Q: The target is a putative pterin-4-alpha-carbinolamine dehydratase from Chloroflexota: MTSSLSNMKCSACRRDSPHVSESEIADMKPSIPDWNLIDESSVPKLDKEFKFKDFETALIFTNAIGSLAEEQGHHPKITTEWGKVSVCWWTHKIRNLHKNDFIMAAKTDVLYTKLENS

The starting binder is a nanobody: EVQLVESGGGLVQAGGSLRLSCAASGSISDILLMGWYRQAPGKQRVVVASILRSDLKYYSNSVKGRFTISRDNAKNTVYLQMNSLKPEDTAVYYCWLLDSSLNFYWGQGTQVTVSS

Folding the sequences together gives this model.
């Protein structure tokens, strides 16, 4: 039995916490295959766009991510528009990626799947 | 099986008040987020209010200052206190929630009718 990222809890992160290594990324990225690893102003981030049938459903998803973020103590950038939500995870304190970002990306995927199936 | 049960709807005169309740029946994990939306005849559904586990609250502009969302964790129940009701508040009100296992639950709705 393997542990999935989506079942893990975020851990405390300090300004001197190490960022994820290339090997850690290689280990975790397959669990979130549709997330784009991007670089924005020299800050690596995980980015994904989610599609919806209308603005109301997009707003429900946005609020669900917000609640998850508060629960885990780790927060994303969310852009909500009619029929889509863009979600971007990175760790502000280190201006880089932390394991928490991969955990939250995986949980975001679960939220989307569960909302679609509801 | 978890079910959401709304209650407290009914017919009320403009300017009156109603208190809606939404209780989760069955085994449910902790509630992370709970909310209300409404759908008037022939209209799209719209978000009314929501409350996070942290007690942070959101209200749509159309109900802000008139409606209050609150919760009772011991009863797994959320409330919507609706004051200063207007005919345009007439709708079916639905509750929904997200639990700590990331499951969504949807209520069946309760009718609120505000007569002039």
């Amino acid at each position: 039995m393997t542990s999935s990222l989506s079942n893990m809890k975020c851990s405390a992160c300090r300004r001197d916490s190490p960022h994820v290594s290339e090997s850690e990324i290689a280990d975790m990225k397959p669990s979130i295959p549709d997330w784009n690893l991007i670089d924005e102003s020299s800050v690596p981030k995980l980015d994904k766009e989610f599609k919806f049938k209308d603005f109301e459903t997009a707003l429900i998803f946005t609020n669900a991510i917000g609640s998850l973020a508060e629960e885990q103590g780790h927060h994303p950038k969310i852009t909500t528009e009619w029929g889509k939500v863009s979600v971007c995870w990175w760790t502000h304190k280190i201006r880089n990626l932390h394991k928490n970002d991969f955990i939250m990306a995986a949980k975001t995927d679960v939220l989307y799947t569960k909302l679609e199936n509801s | 099986e978890v079910q959401l049960v709304e209650s407290g709807g009914g017919l009320v005169q403009a300017g009156g008040s109603l208190r809606l309740s939404c209780a989760a029946s069955g085994s449910i994990s902790d509630i992370l987020l709970m909310g209300w939306y409404r759908q008037a005849p022939g209209k799209q559904r719209v978000v009314v209010a929501s409350i996070l586990r942290s007690d942070l609250k959101y209200y749509s502009n159309s109900v802000k200052g008139r409606f209050t969302i609150s919760r009772d964790n011991a009863k797994n129940t959320v409330y919507l206190q609706m004051n200063s009701l207007k005919p345009e508040d007439t709708a079916v009100y639905y509750c929904w929630l997200l639990d700590s296992s990331l499951n969504f639950y949807w209520g069946q709705g309760t009718q609120v009718t505000v007569s002039s």

With each chain numbered sequentially, how does this design sit?

A: Every structure and binding effect here is computed rather than measured. The nanobody lies against target helices. Its CDR3 residues W96, L98, L102 and F104 cover a nonpolar patch formed by target I60, A64, V110, L111 and L115. Its CDR1 and CDR2 meet the more polar target residues N63, S67 and E71.

Q: Would you expect L98D/L102I/F104L to help it engage the target?

A: No, it should greatly hinder engagement, so the starting design remains the parent sequence. These CDR3 positions contact target A64, V110, L111, K114 and L115, and the variant has no reliable predicted placement. Burying a charged aspartate may be costly, but the step doesn't separate the three mutations.

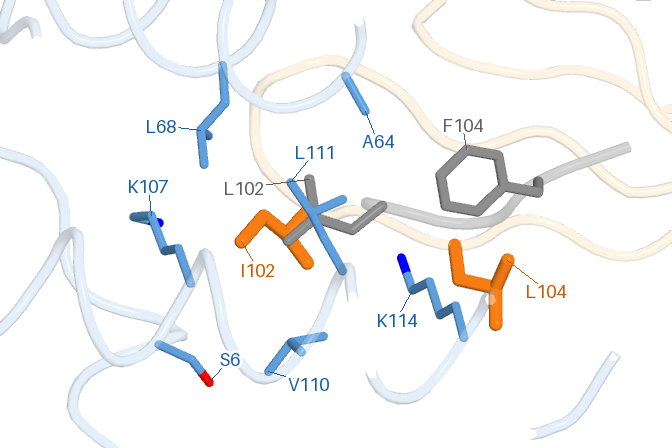
L102I/F104L near target V110, L111 and K114, with old side chains gray, new ones orange and target residues blue. Throughout, dashed lines are the polar contacts of just the one model drawn; only those that persist from model to model count as bonds in the text.

Q: Does L33M/Y58L/F104L favour binding or disfavour it?

A: It is predicted to favour it, and becomes the parent sequence. In CDR1, L33 touches target N63 and S67, whereas M33 reaches I60, N63 and A64. In CDR2, L58 meets target N63, where tyrosine has no lasting contact. L104 keeps target K114 and L115 but gives up A64 and L111. The binder shifts, bringing its L32 against target S67 and L68 and breaking its R53 salt bridge to target E71. No single mutation can take the credit.

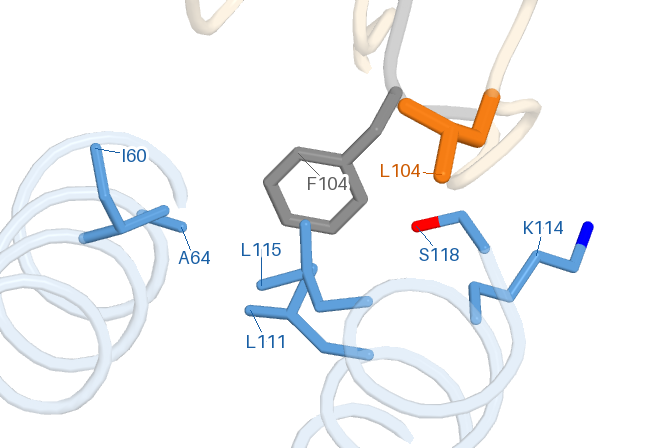
F104L near target L111, K114 and L115.

Q: How does M33E affect the thermodynamic favourability of binding?

A: Predicted favourability drops sharply. Methionine rests against target I60, N63 and A64, while glutamate yields no convincing complex. That largely nonpolar site probably cannot compensate for stripping water from a charge.

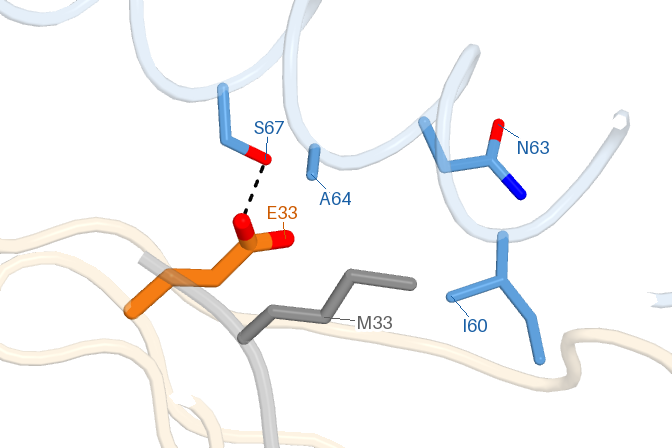
M33E beside target I60, N63 and A64.

Q: Is binding preserved, improved or reduced following S50W/R53E/L98Y?

A: Greatly reduced, by prediction. In CDR2, S50 grazes target I60 and R53 lies against target E71, while CDR3's L98 meets target L111. The variant cannot be placed with confidence. The larger rings may crowd the interface and glutamate may repel E71, but these effects aren't isolated.

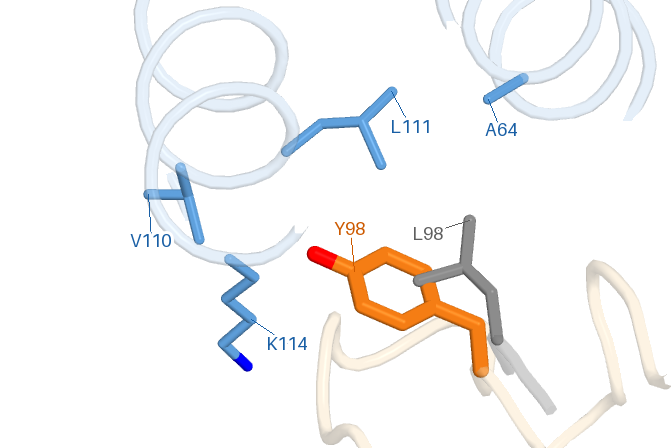
L98Y near target A64, V110 and L111.

Q: Is the M33I variant a stronger binder?

A: No, it is predicted to be weaker. Isoleucine only brushes target I60, giving up methionine's contacts with N63 and A64, and binder L32 loses target E71. A shorter side chain that branches near the backbone seems to lack the reach.

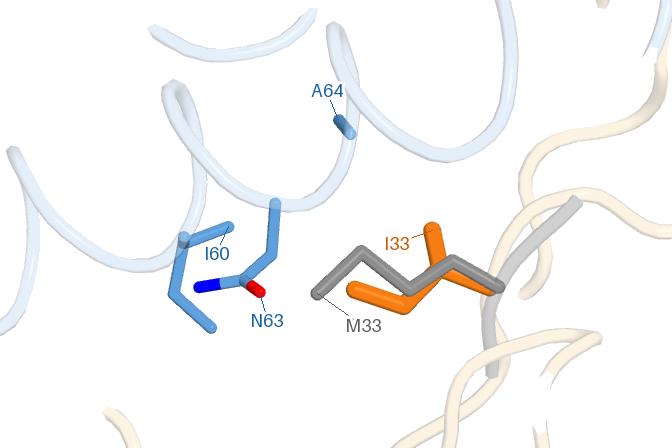
M33I beside target I60, N63 and A64.

Q: Would you expect L58F to help engagement?

A: No, predicted engagement is about the same, and the parent sequence keeps leucine. The contact moves from target N63 to E56 and L59, so the ring may simply trade one useful surface for another.

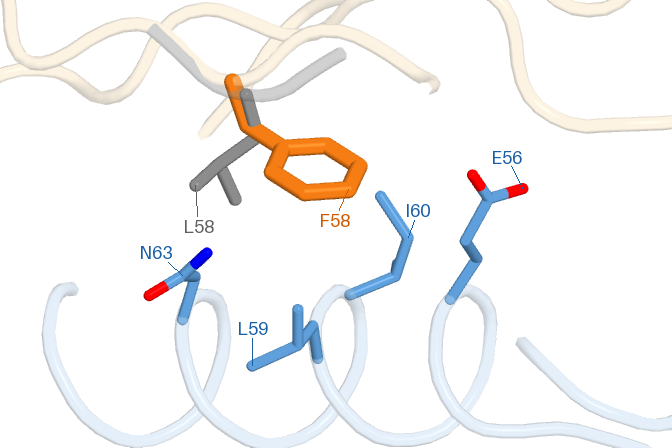
L58F near target E56, L59 and N63.

Q: Does L32Q/L52S/L56I favour binding or disfavour it?

A: It strongly disfavours modelled binding. Binder L32 nestles against target S67, L68 and E71, with a backbone hydrogen bond to S67. In CDR2, L52 meets target N63 and L56 skims it. No dependable arrangement emerges for the variant. Making position 32 polar is one possible cause, though the other mutations could contribute.

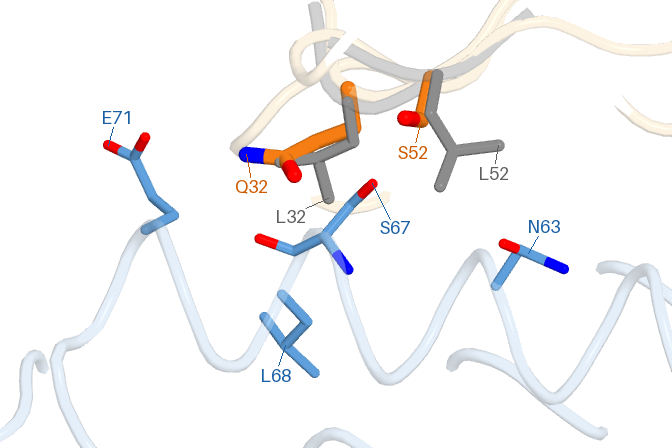
L32Q/L52S near target N63, S67, L68 and E71.

Q: What does M33F do to the favourability of binding?

A: The computed favourability falls steeply. Methionine's fit against target I60, N63 and A64 gives way to an uncertain placement. Being hydrophobic appears insufficient here, perhaps because a rigid ring cannot fit where a flexible chain does.

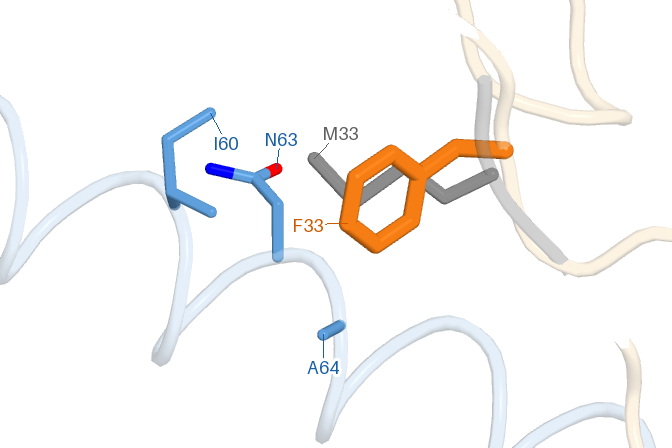
M33F beside target I60, N63 and A64.

Q: Is binding preserved, improved or reduced following L102G?

A: Predicted binding is reduced. This CDR3 leucine touches target L68, K107 and V110, with a backbone hydrogen bond to K114, whereas glycine only grazes L68 and L111. Other contacts rearrange, and binder R53 regains its salt bridge to target E71, but that apparently cannot replace the missing side chain.

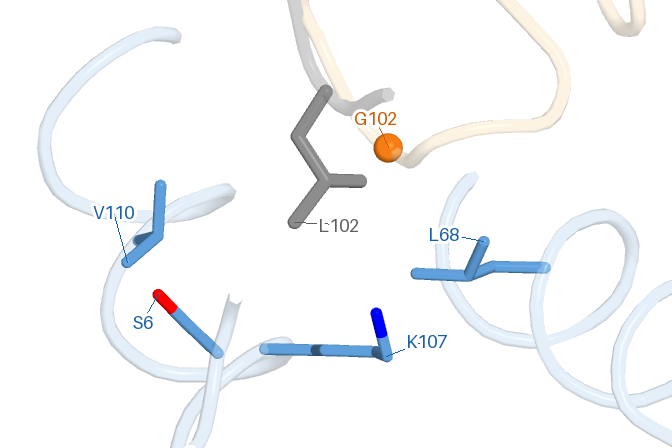
L102G near target L68, K107 and V110.

Q: Is the L104R variant a stronger binder?

A: No, it is expected to be far weaker. Leucine lies against target K114 and L115, while arginine gives no trustworthy pose. A positive charge probably suits neither the lysine nor its nonpolar neighbour.

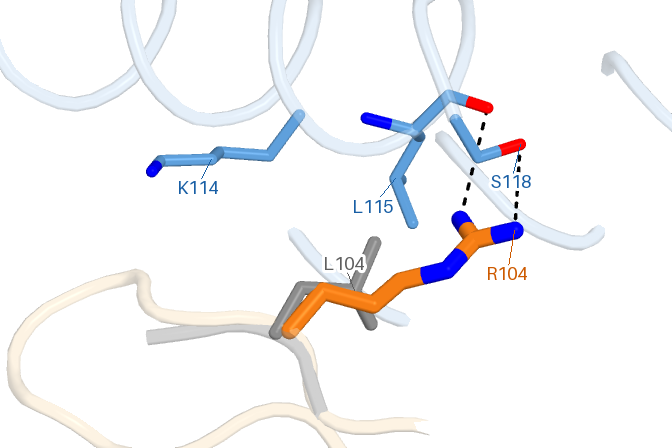
L104R beside target K114, L115 and S118.

Q: Would you expect D30R to help engagement?

A: Yes, it should help, and it joins the parent sequence. In CDR1, D30 puts a negative charge near target E71. Arginine instead lies against that glutamate and forms a salt bridge, plausibly turning repulsion into attraction.

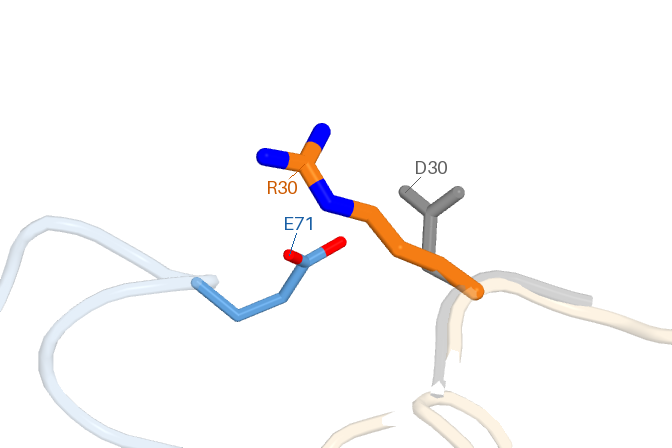
D30R beside target E71.

Q: Does L104E favour binding or disfavour it?

A: It is predicted to disfavour it heavily. Leucine's contact with target L115 gives way to glancing touches on K114 and S118. Despite some new contacts elsewhere, binder L32 loses its hydrogen bond and M33 loses target I60 and N63. With both charges faring poorly, nonpolar packing seems to matter more than pairing with the target's lysine.

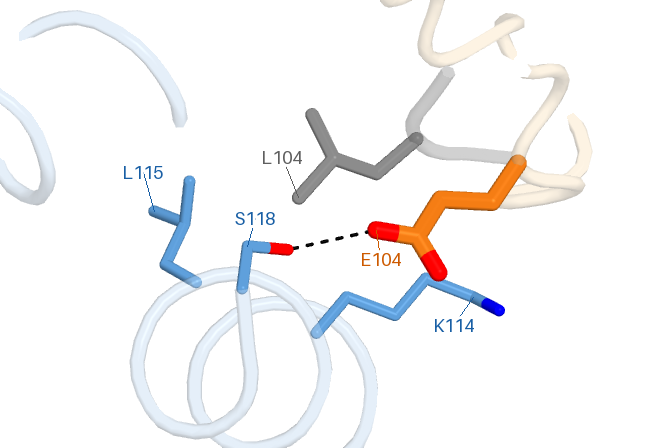
L104E beside target K114, L115 and S118.

Q: How is the favourability of binding affected by L98I?

A: It goes down in the prediction. Both side chains touch target L111, and binder N103 even gains a hydrogen bond to target K114, so the contacts don't explain the decline.

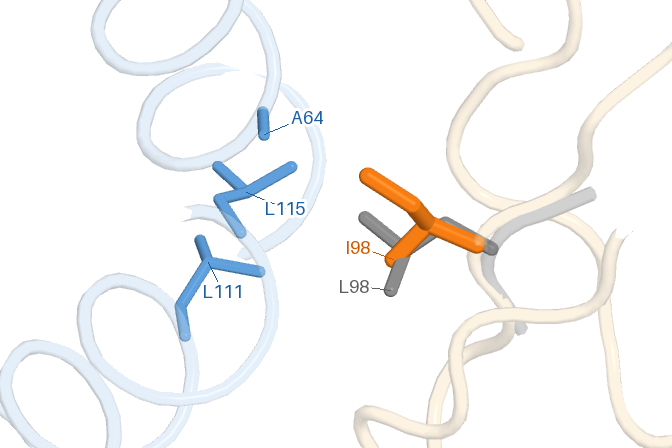
L98I near target A64, L111 and L115.

Q: Is binding preserved, improved or reduced following L32I/M33V/L104P?

A: Modelled binding is greatly reduced. The original residues span target I60 to E71 and also reach L115, but the variant has no clear placement. Valine may fall short as isoleucine seems to at 33, and proline may distort CDR3, though this step cannot apportion blame.

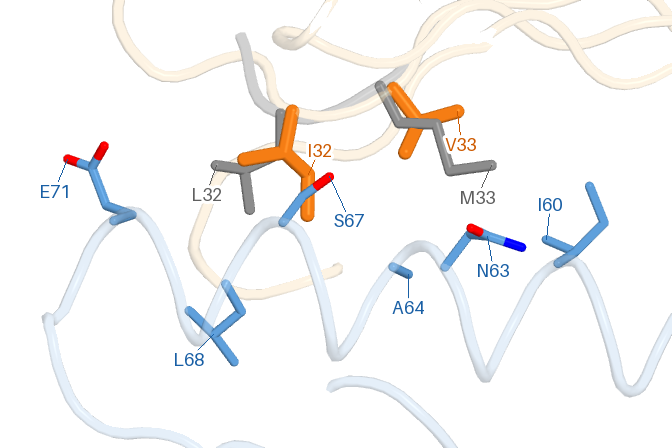
L32I/M33V laid onto the parent sequence's pose, near target I60, N63, S67 and L68.

Q: Is the L102W variant a stronger binder?

A: No, it is predicted to be much weaker. Leucine fits among target L68, K107 and V110, while tryptophan leaves the complex in doubt. Its double ring is probably too bulky for that space.

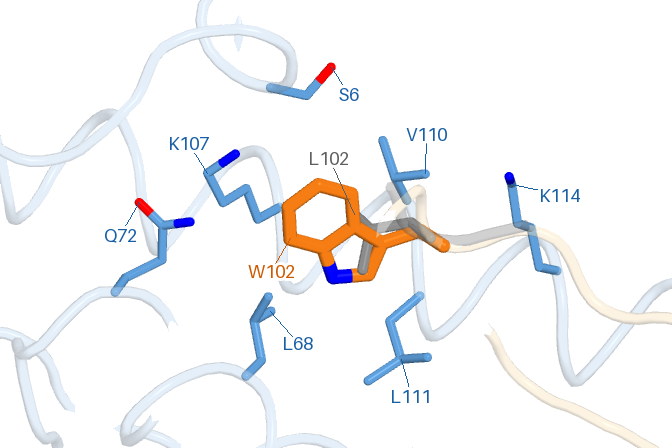
L102W near target L68, K107 and V110.

Q: Would you expect R30S/R53S/S100A to help engagement?

A: No, predicted engagement seems unaffected, so the parent sequence stays. S30 lacks arginine's salt bridge to target E71, while CDR3 position 100 touches E71 as either serine or alanine. S53 brushes target S67, where R53 has no steady partner. Either the salt bridge is dispensable once aspartate is gone, or the other mutations offset its loss.

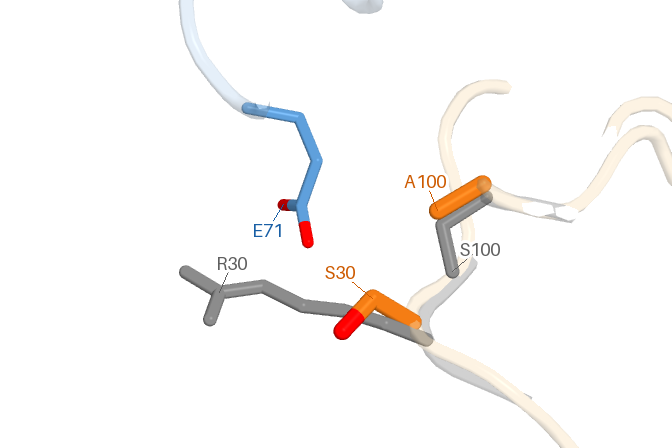
R30S/S100A beside target E71.

Q: Does L104N favour binding or disfavour it?

A: It strongly disfavours predicted binding. Leucine rests on target L115, while the asparagine variant cannot be positioned reliably. Asparagine is uncharged and similar in size, which suggests that polarity alone is a problem here.

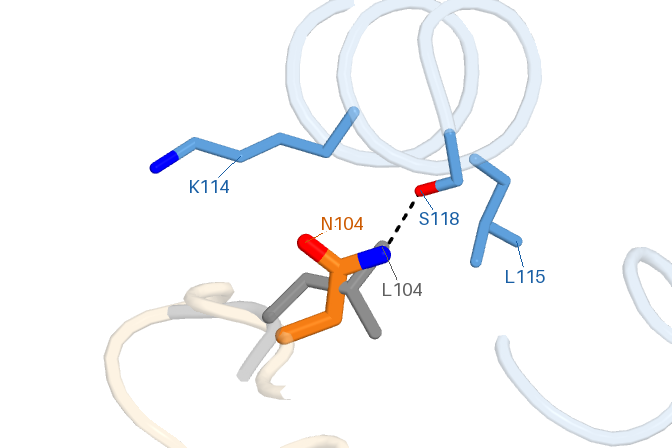
L104N beside target K114, L115 and S118.

Q: How does L52T affect the favourability of binding?

A: Predicted favourability rises greatly, and the mutation enters the parent sequence. Threonine touches target N63 just as leucine does. Nearby, binder L58 moves from target N63 onto L59 and I60, while framework R45 loses a backbone hydrogen bond to target K53. The smaller residue may let CDR2 settle onto nonpolar surface, though its own contact doesn't explain so large a gain.

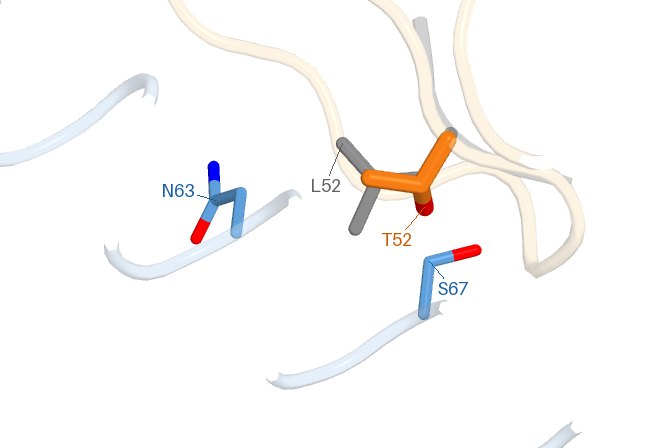
L52T beside target N63 and S67.

Q: With this parent sequence, is binding preserved, improved or reduced following L102G?

A: Greatly reduced, according to the prediction. Leucine's contacts with target L68, K107, V110 and K114 dwindle to a light touch on L68. Although some contacts form elsewhere, binder L32 loses its hydrogen bond to target S67, and T52 loses target N63. The leucine may help hold the other loops in place.

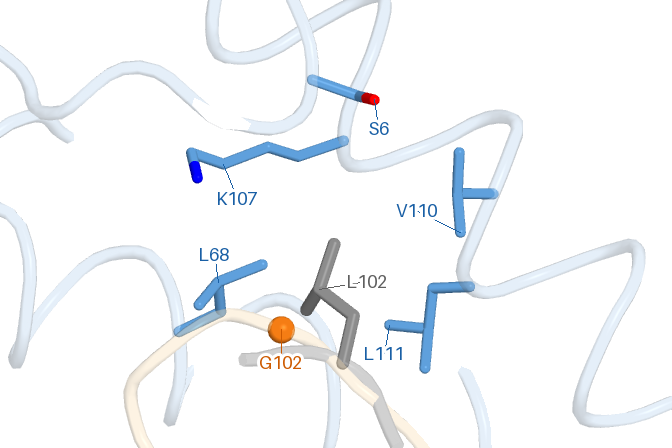
L102G near target L68, K107 and V110.

Q: Which design comes out best overall?

A: The one carrying D30R/L33M/L52T/Y58L/F104L, which has a confidently modelled interface and is predicted to bind far better than the start: EVQLVESGGGLVQAGGSLRLSCAASGSISRILMMGWYRQAPGKQRVVVASITRSDLKLYSNSVKGRFTISRDNAKNTVYLQMNSLKPEDTAVYYCWLLDSSLNLYWGQGTQVTVSS

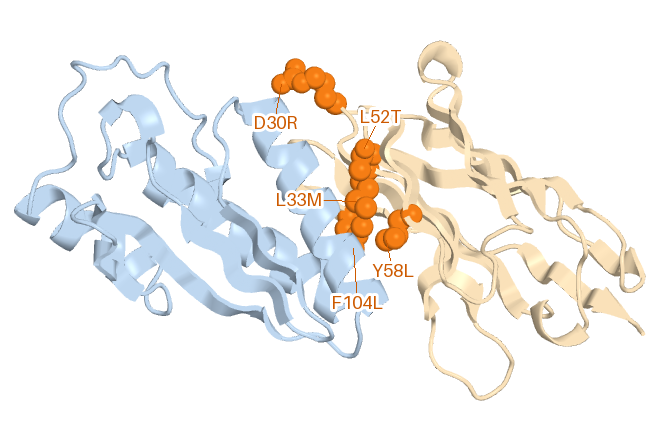
The final complex, with the target pale blue, the binder pale orange and side chains that differ from the start as orange spheres.

Q: What does this target want from a binder?

A: The predictions favour well-fitted, medium-sized nonpolar side chains across its helices. Binder L32 covers target S67 and L68, M33 and W96 meet target I60, L98 meets target L111, L102 sits among target L68, K107 and V110, and L104 rests on target L115.

Around that core, they favour threonine over leucine at binder position 52, facing target N63, and arginine over aspartate at 30, facing target E71, although that salt bridge may not be essential. Position 58 appears to accept leucine or phenylalanine.

They disfavour charged or polar residues at 104, glutamate, isoleucine or phenylalanine at 33, isoleucine at 98, and both glycine and tryptophan at 102. On this surface, a side chain seems to need the right shape as well as the right chemistry.